# Reshaping a minibinder against a four-helix bundle protein

The target was a four-helix bundle protein: MKSFRDLNIWKNAIKLVKLIYEITQTFPNSEIYGLTSQIRRAAVSVPSNIAEGHIRRHTAEFKQFLFIALGSLAELETQITISNELGYVNKDSKETVIQTIVVLSKQIRSLISKLTPNPQPLTPKI

The starting minibinder was: MNFSEVLDKYKEIFIERAEKSSGEEDDLYEIAEEVYAEMKKESPEYAQTIYKLLVVLLVAYLYSD

All structures and binding changes were computed, and none was confirmed by measurement.

## Helices 1 and 2 of the binder

The first variant carried E25N in binder helix 2, where the glutamate had rested against target H54. Following this replacement, the complex was predicted to be less stable. The shorter asparagine made no lasting target contact, and binder Y29 lost its packing on target I55, so reach or charge may have mattered. The starting design remained the baseline.

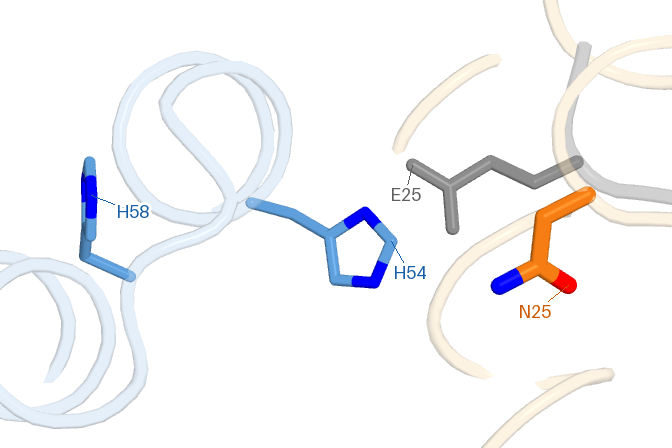
E25N is shown with the old side chain in gray, the new one in orange, and target H54 and H58 in blue. These views use one predicted model apiece and draw its polar contacts as dashes; some don't hold up in repeat predictions, and the text doesn't count them.

K11Q replaced a helix 1 lysine that lay against target W10. Per the model, it probably did not alter affinity, and it was not kept. Glutamine also packed on W10, suggesting that this contact needed no positive charge.

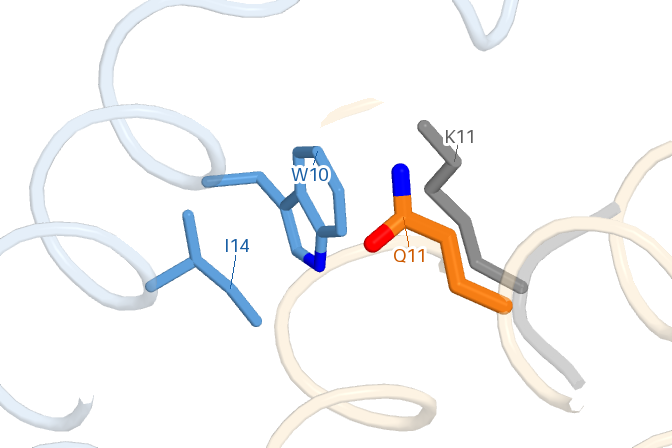
K11Q is shown beside target W10 and I14.

F3Q/K11H/E19Q changed helix 1, where binder F3 had touched target V17 and K18, binder K11 had met target W10, and binder E19 had formed a salt bridge with target R5. When these replacements entered the baseline, predicted binding declined sharply. No reliable binding pose emerged, so the loss could not be traced to any one of them.

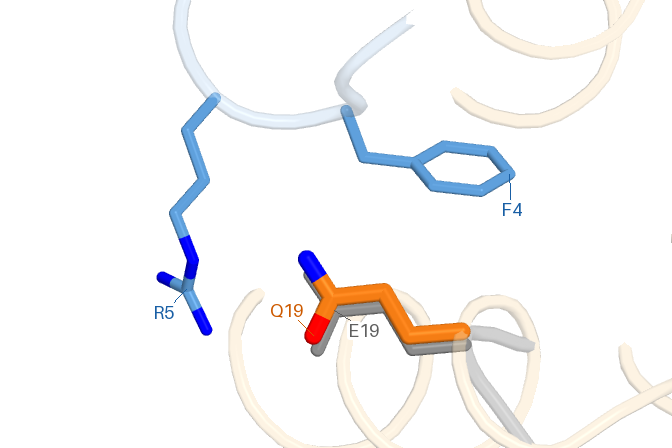
E19Q is shown near target F4 and R5, with the variant laid onto the earlier design's pose.

Y29N replaced a helix 2 tyrosine that hydrogen-bonded to target H54 and packed on target I55. Following the change, the modelled complex was less stable. Asparagine preserved the hydrogen bond but not the packing, and the salt bridge from binder E19 to target R5 disappeared. The ring probably supplied useful nonpolar surface.

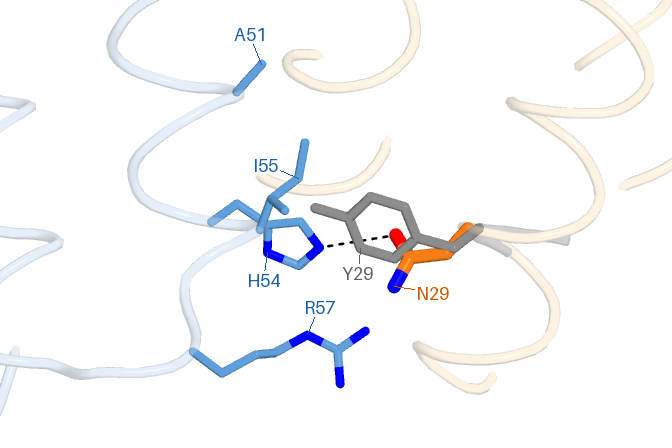
Y29N is shown with target A51, H54, I55 and R57.

A18I enlarged a helix 1 alanine that sat against target F4. The model indicated that this probably lowered affinity. Isoleucine found no steady contact, and binder F14 and I15 also parted from target F4, although new contacts formed elsewhere along the helix. A branched side chain may have been too bulky beside that ring.

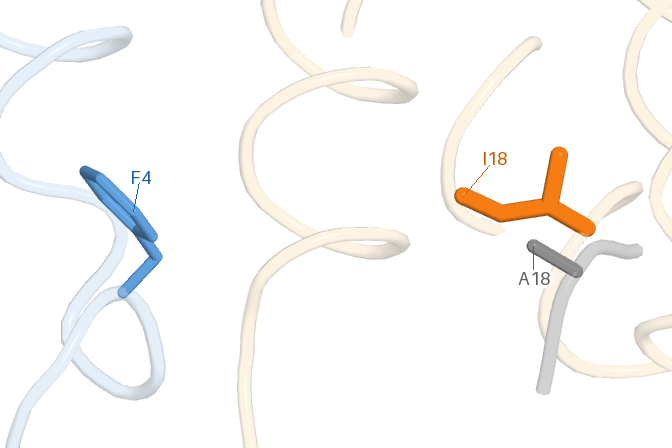
A18I is shown next to target F4.

## Helix 3 and the cluster around target F4

K52Y replaced a helix 3 lysine that leaned on target S48. When it was introduced into the baseline, predicted binding improved. Tyrosine kept that contact, added packing on target A51 and hydrogen-bonded to target E52. Its ring and hydroxyl probably suited a patch where small residues adjoined a carboxylate. This variant became the baseline.

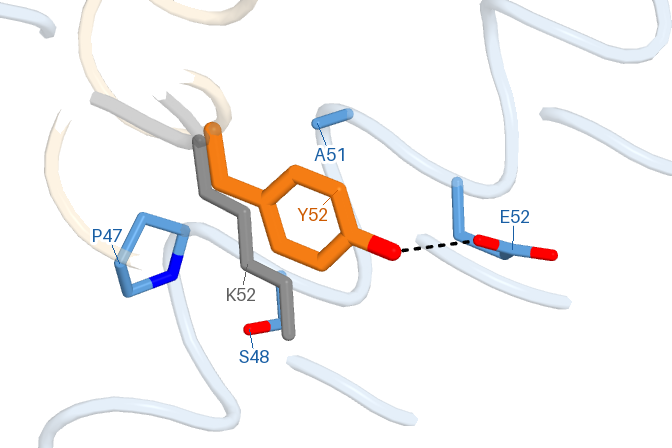
K52Y is shown with target P47, S48, A51 and E52.

F14W/A18N/V55A altered two helix 1 residues that touched target F4 and a helix 3 valine that touched target A51 and I55. Following these replacements, the computed complex was far less stable. The binder could not be placed with confidence. Crowding around target F4 and lost valine packing were both plausible causes, but could not be separated.

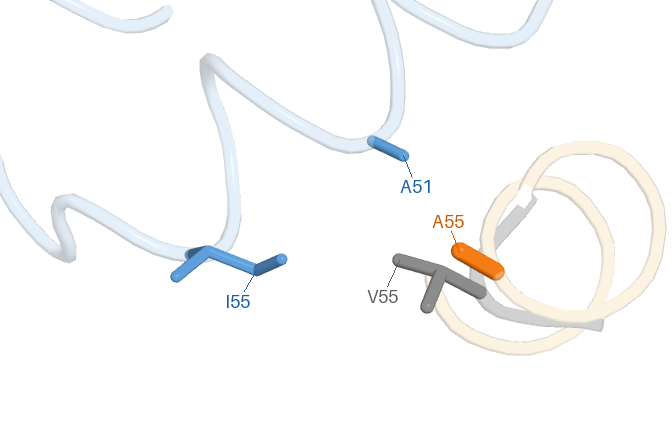
V55A is shown beside target A51 and I55.

In I15T/A18V/S64T, binder I15 had packed on target F4 and R5, binder A18 had met target F4, and the binder's loop residue S64 had grazed target K2 and L7. Per the model, the combination probably lowered affinity greatly. Binder T15 and V18 still reached target F4, and binder T64 stayed marginal, but binder F14 and L28 lost their hold on the target ring. The cluster around it seemed disturbed, though no single replacement could be blamed.

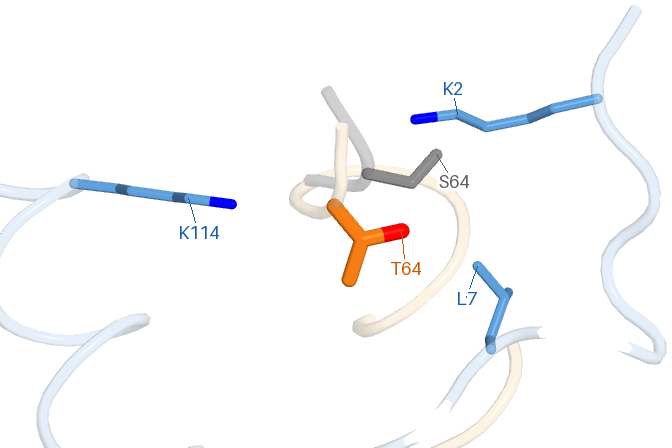
S64T is shown with target K2, L7 and K114.

## Around target K18, W10 and H54

S4F replaced a serine early in helix 1 that only brushed target K18. With it added to the baseline, modelled binding improved. The phenylalanine packed on K18, probably using the nonpolar stretch of the lysine side chain, and binder V59 gained contact with target F62. The baseline now carried S4F/K52Y.

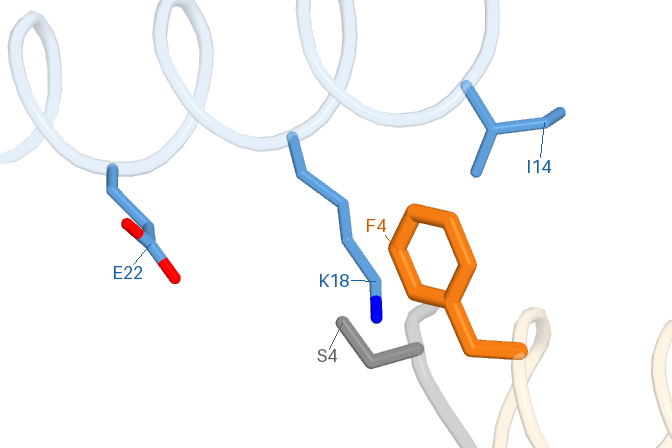
S4F is shown near target I14, K18 and E22.

L57G removed a helix 3 side chain that lay against target W10. Following its removal, the complex was predicted to be about equally stable, and the baseline stood. Glycine only skimmed target F4, L7 and W10. Binder F4 gained contacts with target V17 and Y21, and binder K11 with target I14, which may have offset the lost packing.

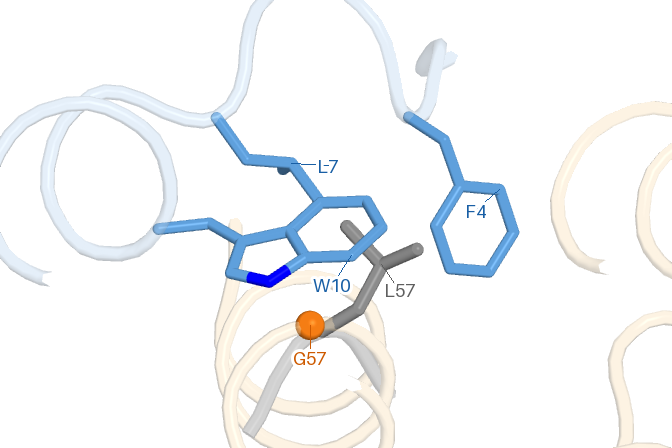
L57G is shown with target F4, L7 and W10.

K11M exchanged the binder lysine beside target W10 for an uncharged chain of similar length. According to the model, this probably lowered affinity. Methionine still packed on W10, so the contacts did not explain the decline.

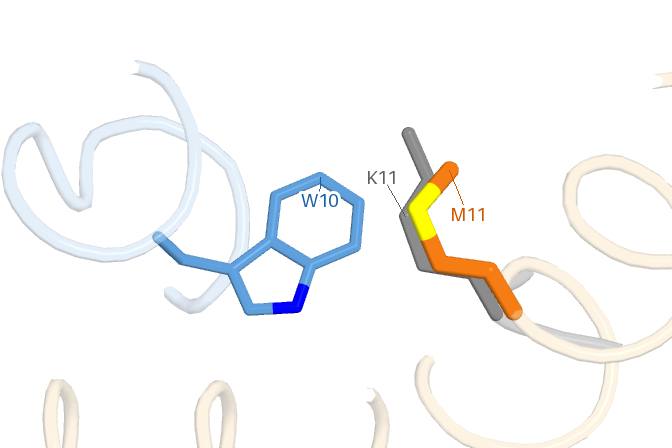
K11M is shown beside target W10.

E25L/L57A/L62I spanned helices 2 and 3. Binder E25 had touched target H54 and formed a salt bridge with target R57, binder L57 had packed on target W10, and binder L62 had made a backbone hydrogen bond to target K2. When the three entered the baseline, predicted binding declined. Binder A57 packed on target F4 and W10, but binder L25 had no stable partner and binder I62 merely grazed target H54. Binder D26 also lost its salt bridge to target R57. Lost charge pairing may have contributed, although its effect was not isolated.

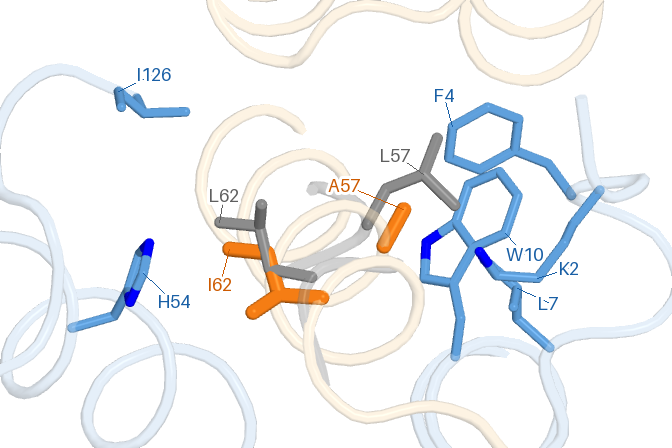
L57A and L62I are shown with target K2, F4, L7, W10 and H54.

## The binder's loops

G23K added a side chain to the loop between helices 1 and 2, where glycine had made no persistent target contact. Following this replacement, the modelled complex was about as stable as before, and it was not retained. Binder K23 and E19 both reached target F4, but these extra contacts apparently added little.

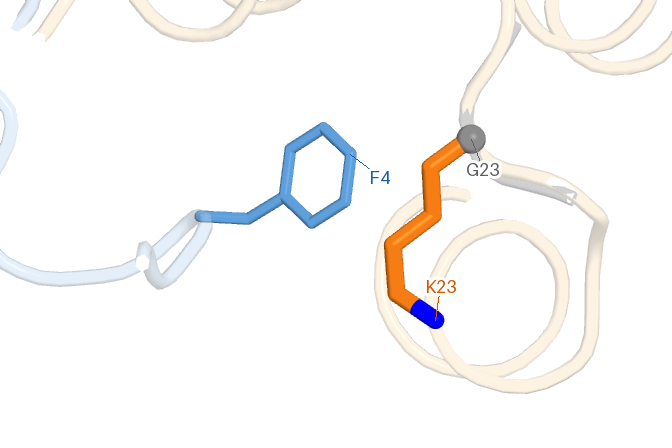
G23K is shown near target F4.

D65E lengthened the binder's last residue, which lightly touched target K114. Per the model, it probably left affinity unchanged, and the baseline stood. Glutamate made the same faint contact, as might be expected of a conservative change at a chain end.

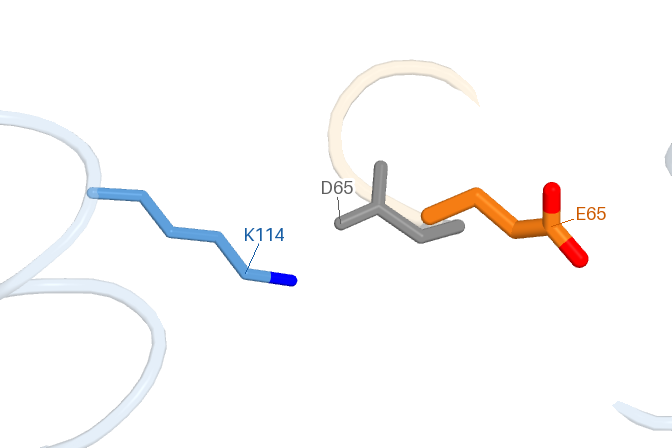
D65E is shown near target K114.

## The nonpolar faces of helices 1 and 3

V55E replaced the helix 3 valine that packed on target A51 and I55. When it was introduced into the baseline, computed binding fell steeply. The model found no dependable pose. A likely reason was the cost of burying a carboxylate against nonpolar side chains.

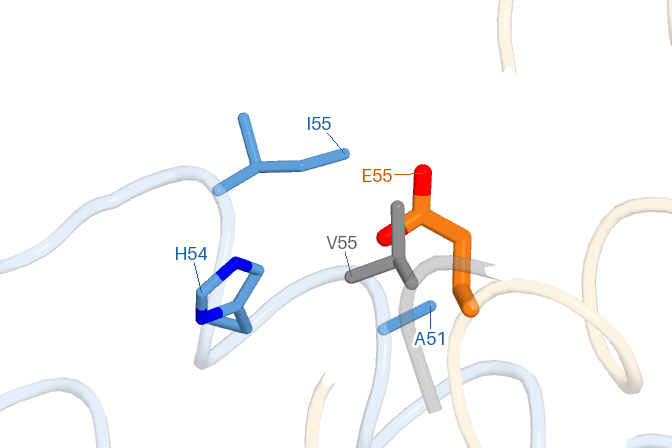
V55E is shown with target A51, H54 and I55.

F14Y added a hydroxyl to a helix 1 ring that rested on target F4. Following the addition, the predicted complex was less stable. Tyrosine scarcely reached target F4, although binder L57 gained contact with it. The polar group probably fitted poorly in this nonpolar cluster.

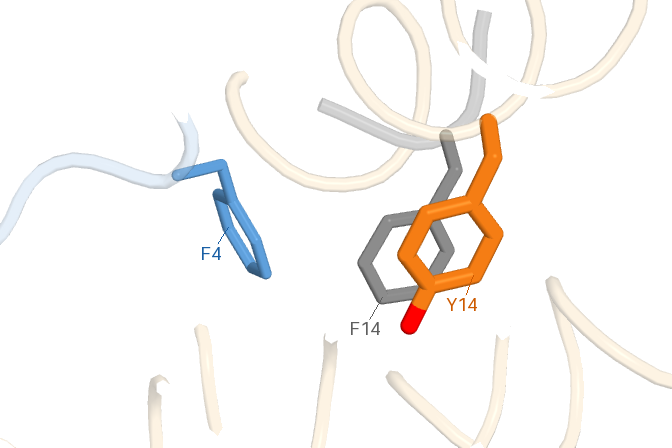
F14Y is shown next to target F4.

F4S/K11M/L57G changed binder F4, which had packed on target K18, and binder K11 and L57, which had both packed on target W10. Per the model, the combination probably boosted affinity, and it became the baseline. The restored serine touched target K18, methionine spanned target W10 and I14, and glycine brushed target F4, L7 and W10. Binder F3 gained packing on target V17 and Y21, and binder L7 on target K18, while binder Y52 and V55 lost contact with target I55.

Alone, K11M had been unfavorable and L57G neutral, and F4S reversed an earlier gain. The replacements therefore seemed to depend on one another. Removing bulk may have let helix 1 settle differently, but none of them could be credited individually.

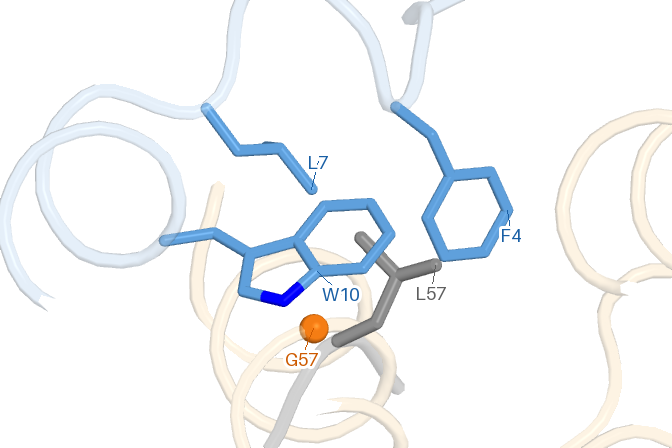
L57G is shown among target F4, L7 and W10.

## What the target wants from a binder

The best design carried K11M/K52Y/L57G and was predicted to bind far better than the starting design, with a confidently modelled interface.

Its sequence was: MNFSEVLDKYMEIFIERAEKSSGEEDDLYEIAEEVYAEMKKESPEYAQTIYYLLVVGLVAYLYSD

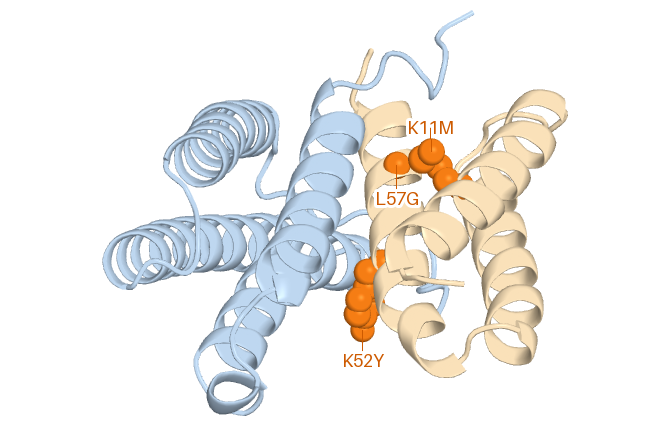
The whole final complex is shown with the target in pale blue, the binder in pale orange, and side chains that differ from the start as orange spheres.

On binder helix 3, the predictions favored tyrosine at position 52, packing on target S48 and A51 and hydrogen-bonding to target E52. They also favored a nonpolar valine at 55, where glutamate was severely penalized. In the final model, binder L53, V56, V59, Y61 and Y63 extended this face, though none was varied.

Around target F4, the predictions favored binder F14, I15 and a small A18, and went against a hydroxyl at 14 or more bulk at 18. On helix 2, they favored glutamate at 25 near target H54 and R57, and tyrosine at 29 across target H54 and I55. Shortening either to asparagine weakened predicted binding.

Binder positions 4, 11 and 57 were best judged together. Phenylalanine at 4 helped alongside K11 and L57, yet the predictions preferred serine, methionine and glycine as a set. The replacements at binder loop positions 23 and 65 offered no predicted gain.